The binder covered a mostly helical surface on an RNase III domain-containing protein from the fungal family Orbiliaceae. Helical stretches from two distant parts of the target's sequence came together there, bordered by loop residues and the start of the chain.

Target sequence: MAKVVNIQKIQNAIGYVFKSNTLVEEALESTGHARLVSGKGDGHRRLASLGDKVLGLVQIDQWYGTQQTRGIADVLLKDNVTNRRLQECADQLGITSEILVAPEQAYLHLQGGQIGRVTSASAVEALLGAVWLDSNRDFEQVKKVVCKLGIMDNES

Starting binder, a 64-residue miniprotein: DREEKLEEIRDYMRAIIRFAKENPGVDRERAYRLLELFRKLAEEFGDTEEVDRLIREFREFLAQ

Modelled complex:
């Protein structure tokens, strides 16, 4: 009865084929949906926490190669800027429509509104966490997914 | 498309009702407001029969 995630659409959007559908399904269930609709756990919260740190590692690794100052890295990694970029990527790649959200957010989205920025950003981070786990911590695969998502502007 | 949106609306309504019935501490007034919002949206997409049935089901539950 509940909405089913289109796993093929997600795999195409991020350029990664999951061995475990359970991880991608967990990544796309927001905490609000898990608590208020399915009644099962905290949804993507733990995966998003993991993915946040994985994303940070990719960003710092890239910054180190640029010879820019640490002050520039701190600006680029501010949560607000990163969350805005993550939501934009989710929208542009069609990920947003596959996120299972709390009822109030679903209502707004069905009317053509935008779901919450934190919800969108958390789903993208959770997908990165899922790729990290599913790929057996393959940093090069995660970097390819981050590139495909367009989260970071590479000036050069 | 329209059919997928209608089924999503119905699924959320059913989940709200089920959750409220299974959890006595839930804010029933909030649950009812959400159901009315979804009913209005479903009527815009052309569903009157199933959404009316779901609202009646919840009203009967609240009357207990």
């Amino acid at each position: 009865m509940a909405k089913v995630v289109n796993i093929q659409k997600i795999q195409n959007a991020i350029g990664y084929v999951f061995k475990s559908n359970t991880l991608v399904e967990e990544a796309l269930e927001s905490t609000g949906h898990a608590r208020l609709v399915s009644g099962k756990g905290d949804g993507h919260r733990r995966l998003a926490s993991l993915g946040d740190k994985v994303l940070g590692l990719v960003q710092i690794d890239q910054w180190y190669g640029t010879q820019q100052t640490r002050g520039i890295a701190d600006v680029l990694l501010k949560d607000n800027v990163t969350n805005r970029r993550l939501q934009e990527c989710a929208d542009q790649l069609g990920i947003t429509s596959e996120i299972l959200v709390a009822p109030e957010q679903a209502y707004l989205h069905l009317q053509g509104g935008q779901i919450g920025r934190v919800t969108s950003a958390s789903a993208v981070e959770a997908l990165l966490g899922a790729v990290w786990l599913d790929s057996n911590r393959d940093f090069e695969q995660v970097k390819k997914v981050v590139c495909k998502l367009g989260i970071m502007d590479n000036e050069s | 498309d329209r059919e997928e949106k209608l089924e999503e609306i119905r699924d959320y309504m059913r989940a709200i009702i089920r959750f409220a019935k299974e959890n006595p501490g839930v804010d029933r007034e909030r649950a009812y407001r959400l159901l009315e919002l979804f009913r209005k949206l479903a009527e815009e997409f052309g569903d009157t029969e199933e959404v009316d049935r779901l609202i009646r089901e919840f009203r009967e539950f609240l009357a207990q």

One stretch included target Gly32 and Arg35 to Ser38, with Gly39 in the loop beyond. The other ran from the loop residue Ala102 through Pro103, Glu104, Ala106, Tyr107, Leu110 and Gln111, and Met1 and Ala2 completed the site. All structures and binding outcomes here were computed, and none was measured experimentally.

A script chose the swaps, which were all in the binder. Each mutant was built on and compared with the baseline, the best design up to that point. The first baseline was the starting binder, which could not be placed on the target with confidence.

## Mutant 1: L37F, L41E

With L37F and L41E, both in the binder's second helix, predicted binding was weaker. One leucine became aromatic and the other acidic, but neither parent nor mutant had a reliable placement, so contacts could not explain the difference. The starting binder remained the baseline.

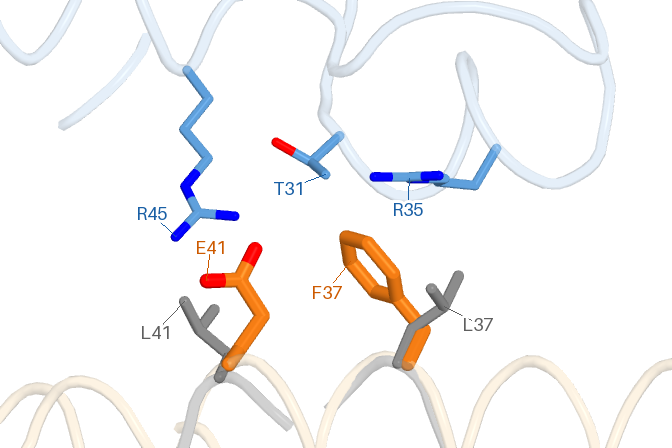
L37F and L41E with target Thr31, Arg35 and Arg45, the old binder laid onto the new pose, showing old side chains in gray, new ones in orange and target residues in blue. Each close-up shows one of several predicted models, with close polar atoms joined by dashes; the text counts only contacts that most of the models share.

## Mutant 2: F38I, L41M

The pair F38I and L41M, also in the second helix, came out behind in the prediction. Both positions stayed hydrophobic while changing shape, and Phe38 lost its ring. The binding arrangement was again too uncertain to suggest a cause, and the swaps were dropped.

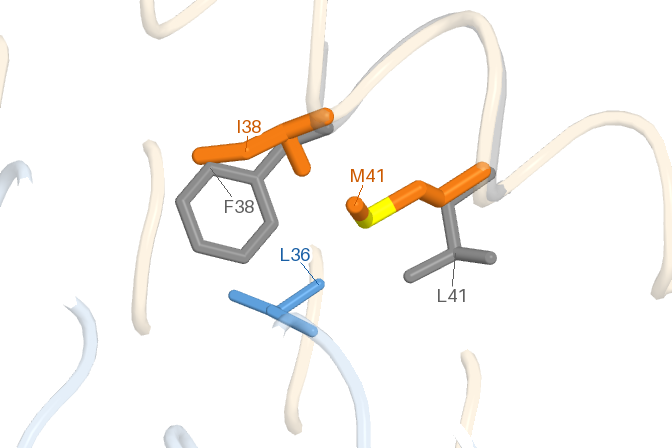
F38I and L41M with target Leu36, the old binder laid onto the new pose.

## Mutant 3: L37M

L37M alone was expected to make a stronger binder. The complex now had a credible arrangement, with binder Met37 resting against target Tyr107. Methionine is unbranched and more flexible than leucine, which may have let it fit the face of the aromatic ring. This mutant became the baseline.

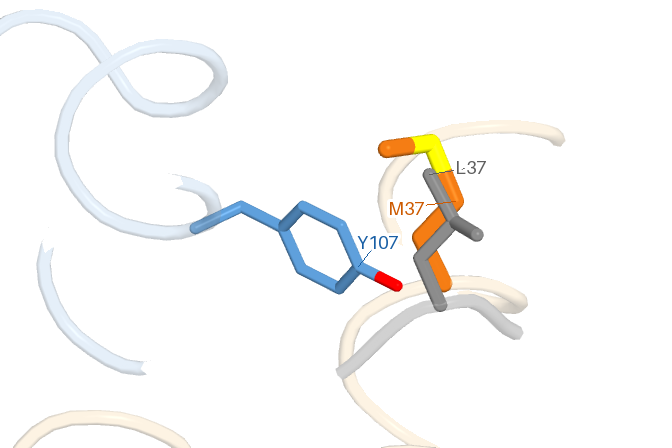
L37M with target Tyr107.

## Mutant 4: L34K

The modelled interface deteriorated with L34K. Binder Leu34, roughly a helical turn from Met37, had lain against target Pro103 and Glu104, and with lysine there the binder could no longer be placed reliably. A positive charge might seem a good partner for Glu104, but lysine probably covered the nonpolar proline ring less well. Leucine was retained.

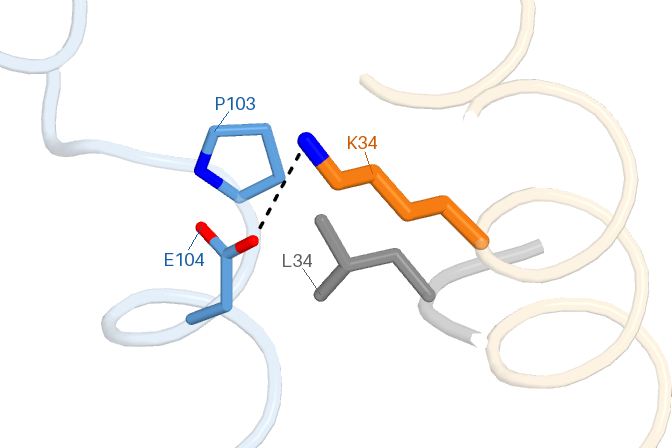
L34K with target Pro103 and Glu104.

## Mutant 5: I16L

I16L, in the first helix, gave weaker predicted binding. Binder Ile16 had sat firmly against target Pro103, whereas leucine only grazed that proline and Leu36. The two side chains are isomers that branch at different carbons, so the loss likely came from shape. Ile16 stayed in the baseline.

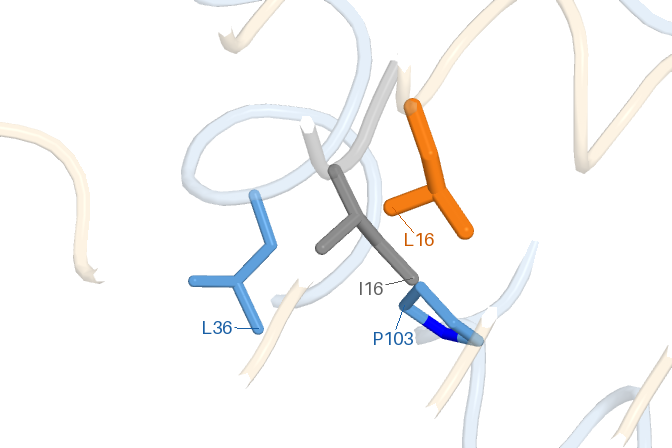
I16L with target Leu36 and Pro103.

## Mutant 6: F19N, E44K

With F19N in the first helix and E44K in the second, the modelled interface improved greatly. Binder Phe19 had leaned on target Arg35, Leu36 and Gly39. Asn19 hydrogen-bonded to the backbone of those residues while lying against Leu36 and Val37. Backbone groups at the end of a helix often lack partners, and a small amide can satisfy them as a phenyl ring cannot.

Binder Glu44 had made no lasting contact, and Lys44 merely brushed target Gln111. Elsewhere, binder Ile9 reached target Leu110, while binder Tyr12 lost its contact with His33 and its hydrogen bond to the Val101 backbone. Asn19 looked the likelier source of the gain, though the swaps were never separated. Both entered the baseline.

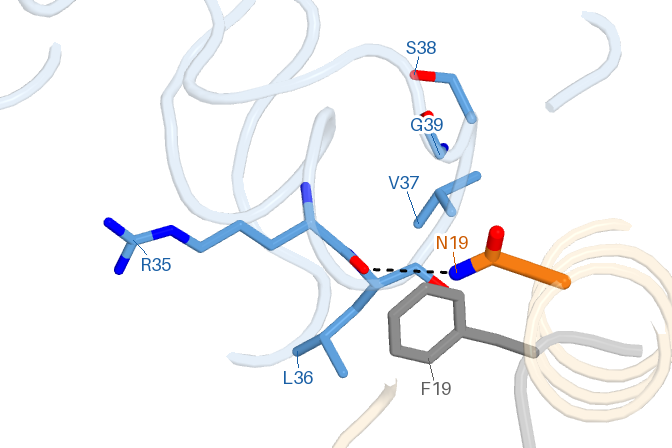
F19N with target Arg35, Leu36, Val37, Ser38 and Gly39.

## Mutant 7: Y12G, I16N, L41F

Combining Y12G, I16N and L41F made predicted binding much weaker. In the baseline, binder Tyr12 had covered target Val37 and Ala106, Ile16 had met Pro103, and Leu41 had nestled against Tyr107, Leu110 and Gln111. The mutant had no dependable placement.

Glycine removed a side chain and tends to destabilize helices, asparagine put a polar group against the proline, and phenylalanine may have crowded its site. Any of these could have contributed, and none was kept.

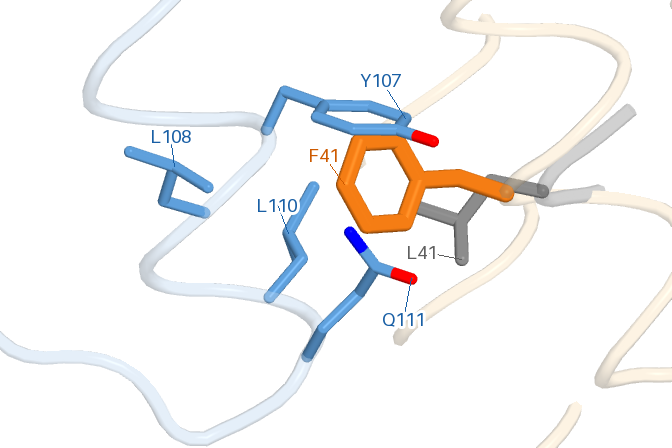
L41F with target Tyr107, Leu108, Leu110 and Gln111, the mutant laid onto the earlier design's pose.

## Mutant 8: L34Y, F38M

The mutant carrying L34Y and F38M came out far behind in the prediction. Binder Leu34 had contacted target Pro103 and Glu104, and Phe38 had spanned Pro103 and Tyr107. After the swaps, the binder's position became uncertain. Adding bulk on one side of the proline while removing a ring on the other plausibly spoiled the fit around it. The baseline was unchanged.

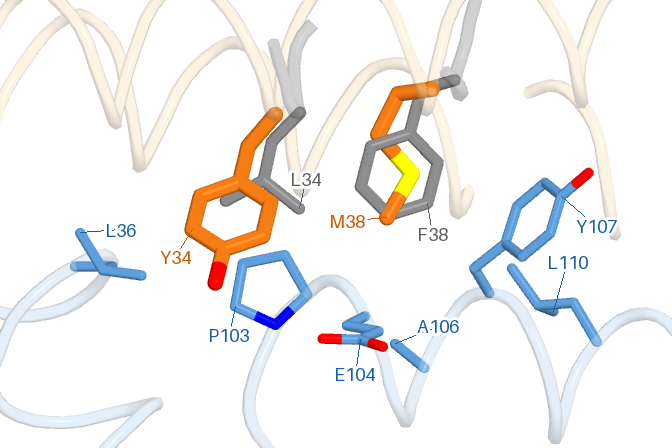
L34Y and F38M with target Leu36, Pro103, Glu104, Ala106, Tyr107 and Leu110.

## Mutant 9: D11Y, Y12L

Predicted binding was stronger with D11Y and Y12L, neighbors in the first helix. Binder Asp11 had touched target Met1, and the larger tyrosine extended to Ala2 as well, offering a broad ring to these nonpolar residues. Leu12 kept the old tyrosine's contact with target Val37 but gave up Ala106.

Binder Asn19 also lost its hydrogen bond to the target's Gly39 backbone, so that bond was evidently dispensable. The gain belonged to the pair of swaps, and both were carried forward.

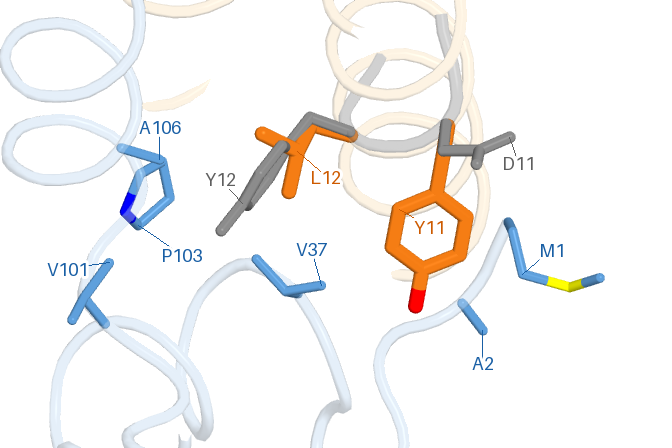
D11Y and Y12L with target Met1, Ala2, Val37, Val101, Pro103 and Ala106.

## Mutant 10: Y11R, L34K

Y11R together with L34K was expected to give a far weaker binder. Locally, the new contacts looked attractive. Binder Arg11 kept Met1 and Ala2, reached target Lys3 and hydrogen-bonded to His33. Lys34 formed a salt bridge with target Glu104, and binder Ala15 settled against Val37.

However, Lys34 gave up leucine's contacts with target Leu36 and Pro103. Binder Leu12 also left Val37, and backbone hydrogen bonds were lost from binder Lys5 to Leu110 and from Asn19 to Arg35. The new polar contacts apparently did not make up for these losses, consistent with lysine's earlier showing at position 34. The mutant was discarded.

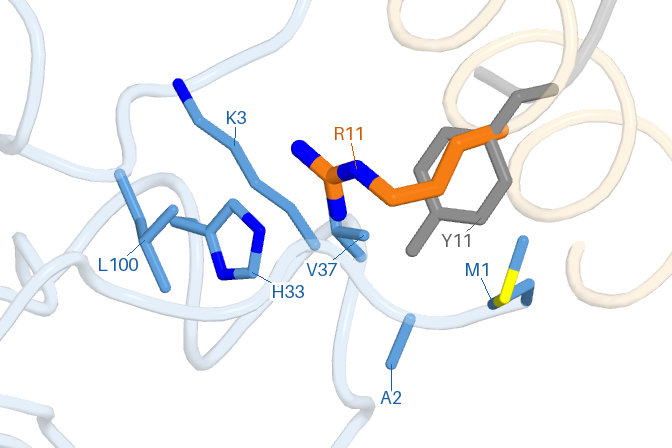
Y11R with target Met1, Ala2, Lys3, His33, Val37 and Leu100.

## Mutant 11: L12Y, A15R, F45L

The modelled interface deteriorated under L12Y, A15R and F45L. Where binder Leu12 had met only target Val37, tyrosine also reached His33, Pro103 and Ala106 and hydrogen-bonded to the Val101 backbone. Arg15 pressed on Val37, which alanine had only skimmed along with Leu36. In the second helix, Leu45 lost phenylalanine's faint contact with target Leu110.

Binder Glu8 gained a salt bridge to target Lys3, and Tyr11 shifted from Met1 toward Lys3 and His33, while Asn19 stopped lying against Leu36. Larger side chains at 12 and 15 may have displaced their neighbors, but the many new contacts left the result hard to explain. The baseline stood.

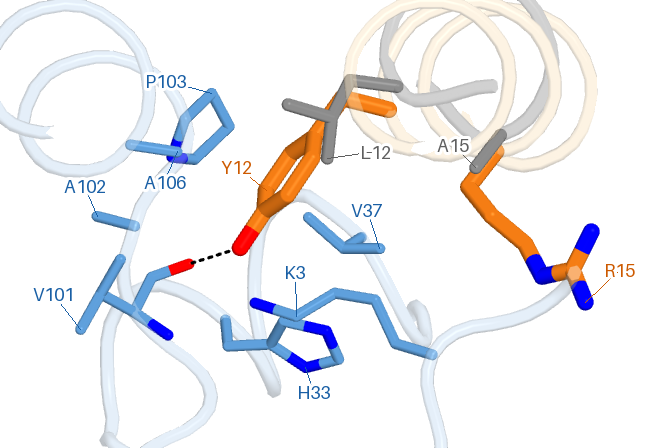
L12Y and A15R with target Lys3, His33, Val37, Val101, Ala102, Pro103 and Ala106.

## Mutant 12: E8V

E8V left predicted binding essentially unchanged. Glutamate and valine at this first-helix position both rested against target Leu110. The contact probably needed only some side-chain carbon, which either residue could supply. Glu8 was kept.

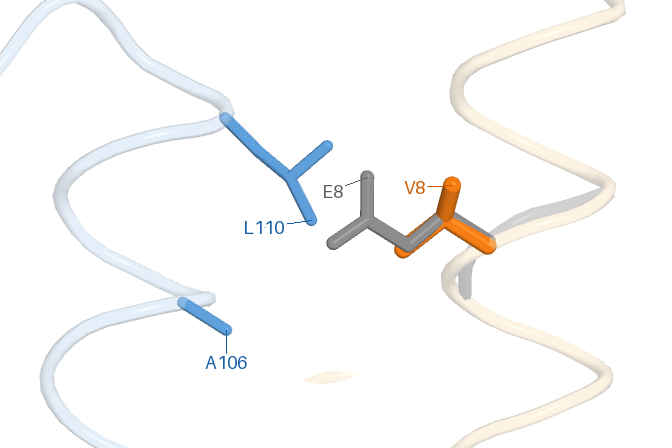
E8V with target Ala106 and Leu110.

## Mutant 13: A15M, F38M

A15M and F38M put the design far behind in the prediction. Binder Met15 made fuller contact with target Val37 than alanine had, and Met38 still reached Pro103 and Tyr107, so the contacts explained little of so large a drop.

Binder Asn19 lost its side-chain packing against Leu36, as in the other mutant that enlarged position 15, which hinted at crowding. Methionine may also have been a poor substitute for the flat ring of Phe38. Neither swap was adopted.

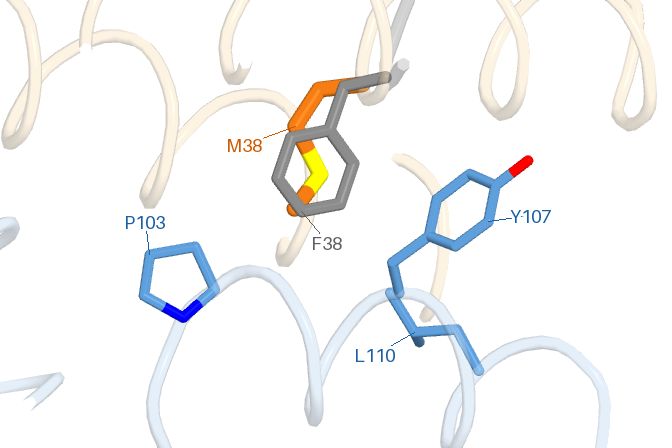
F38M with target Pro103, Tyr107 and Leu110.

## Mutant 14: E22R, L34N, K40D

The modelled interface improved with E22R, L34N and K40D. Binder Asn34 gave up leucine's contact with target Leu36 but stayed against Pro103 and added a hydrogen bond to Glu104. Binder Met37 also came to rest on Glu104. Unlike lysine, the short amide seemed able to serve both the proline and the acid.

Position 22 in the first helix and position 40 in the second made no persistent target contact before or after. Their charge reversals could still have acted indirectly, so Asn34 could not take sole credit. All three swaps joined the baseline.

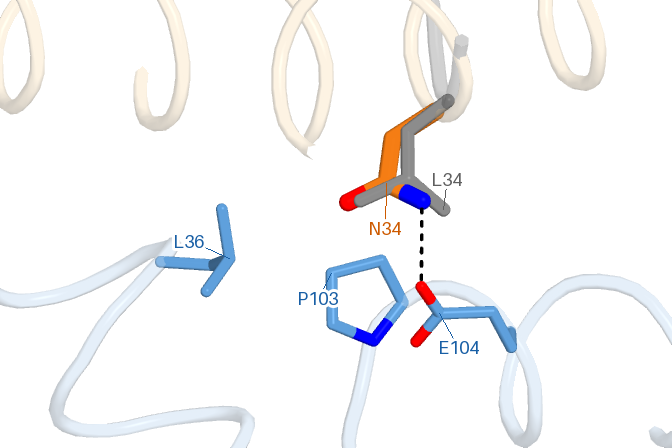
L34N with target Leu36, Pro103 and Glu104.

## Mutant 15: F38I

F38I on its own made predicted binding much weaker. Binder Phe38 had bridged target Pro103 and Tyr107, but the shorter, branched isoleucine held no steady contact. The effect spread to the first helix, where binder Lys5 and Glu8 both lost hold of target Leu110, including the backbone hydrogen bond from Lys5. The ring thus appeared to help seat the whole binder, and it was retained.

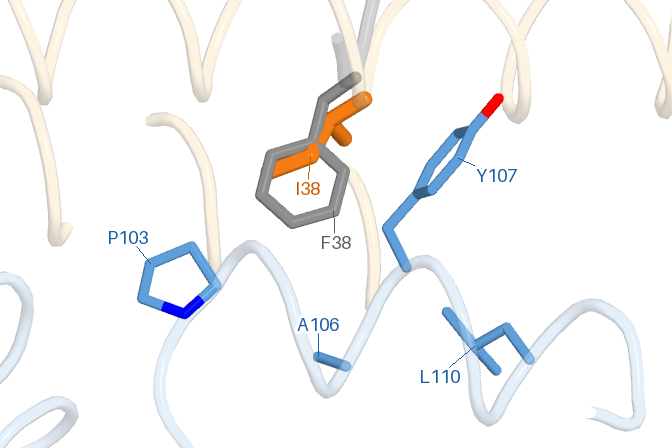
F38I with target Pro103, Ala106, Tyr107 and Leu110.

## Mutant 16: L12Y, R22E, N34I

With L12Y, R22E and N34I, the design was expected to be a weaker binder. Binder Tyr12 added target Ala106 to the Val37 contact, and position 22 remained away from the target. Ile34 touched Pro103 and Glu104 but could not supply asparagine's hydrogen bond, and binder Met37 lost contact with Glu104. A looser grip on that glutamate was a plausible cause, although the other swaps could have contributed. The baseline was kept.

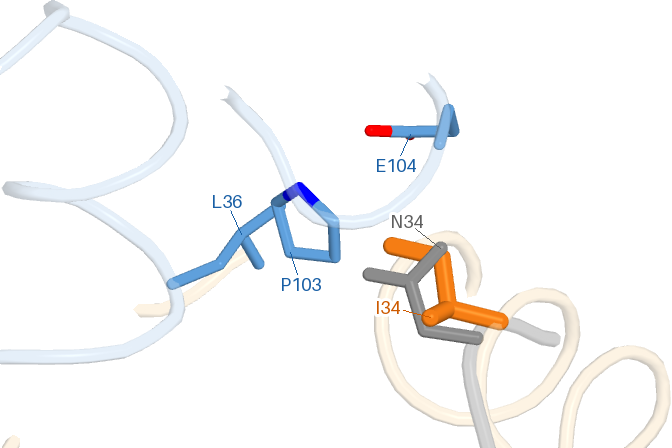
N34I with target Leu36, Pro103 and Glu104.

## The resulting design

Mutant 14 was the best design overall. It carried D11Y, Y12L, F19N, E22R, L34N, L37M, K40D and E44K, had a confidently modelled interface, and came out far ahead of the starting binder in the prediction.

Final sequence: DREEKLEEIRYLMRAIIRNAKRNPGVDRERAYRNLEMFRDLAEKFGDTEEVDRLIREFREFLAQ

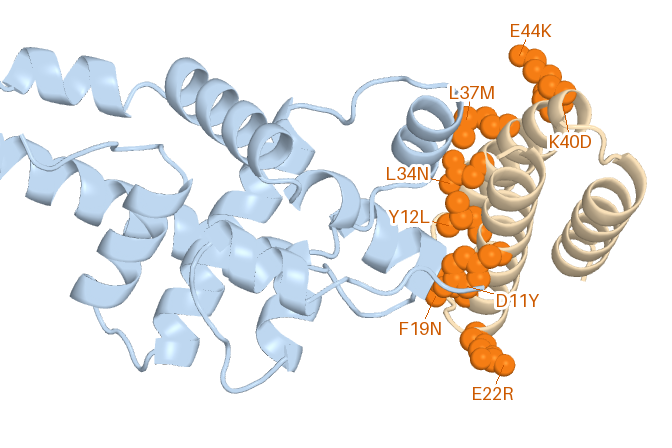
The whole final complex, with the target in pale blue, the binder in pale orange and side chains that differ from the start as orange spheres.

## What the predictions favored

The predictions favored a closely fitted hydrophobic center over target Pro103 and Tyr107. Binder position 38 did best with an aromatic ring spanning both, position 16 with isoleucine against the proline, and position 37 with flexible methionine against Tyr107 and Glu104. Leu41 extended this surface to target Leu110 and Gln111. Every mutant that replaced it fell behind, though always with other swaps present.

Around that center, the favored designs used short amides: binder Asn19 for the backbone of target Arg35 and Leu36, and Asn34 for Glu104. Binder Arg30 added a salt bridge to Glu104 and lay against Leu36. Along the first helix, Tyr11 covered target Met1 and Ala2, Leu12 met Val37, and Lys5, Glu8 and Ile9 gathered around Leu110, with Lys5 bonding to its backbone. Position 8 accepted valine as readily as glutamate.

The predictions argued most directly against isoleucine at 38, leucine at 16 and lysine at 34. Methionine at 38, large side chains at 15 and a return to tyrosine at 12 were also disfavored, but only in combinations. Extra contacts, even salt bridges, did not improve predicted binding in mutants that also loosened the existing fit around target Leu36 or Pro103.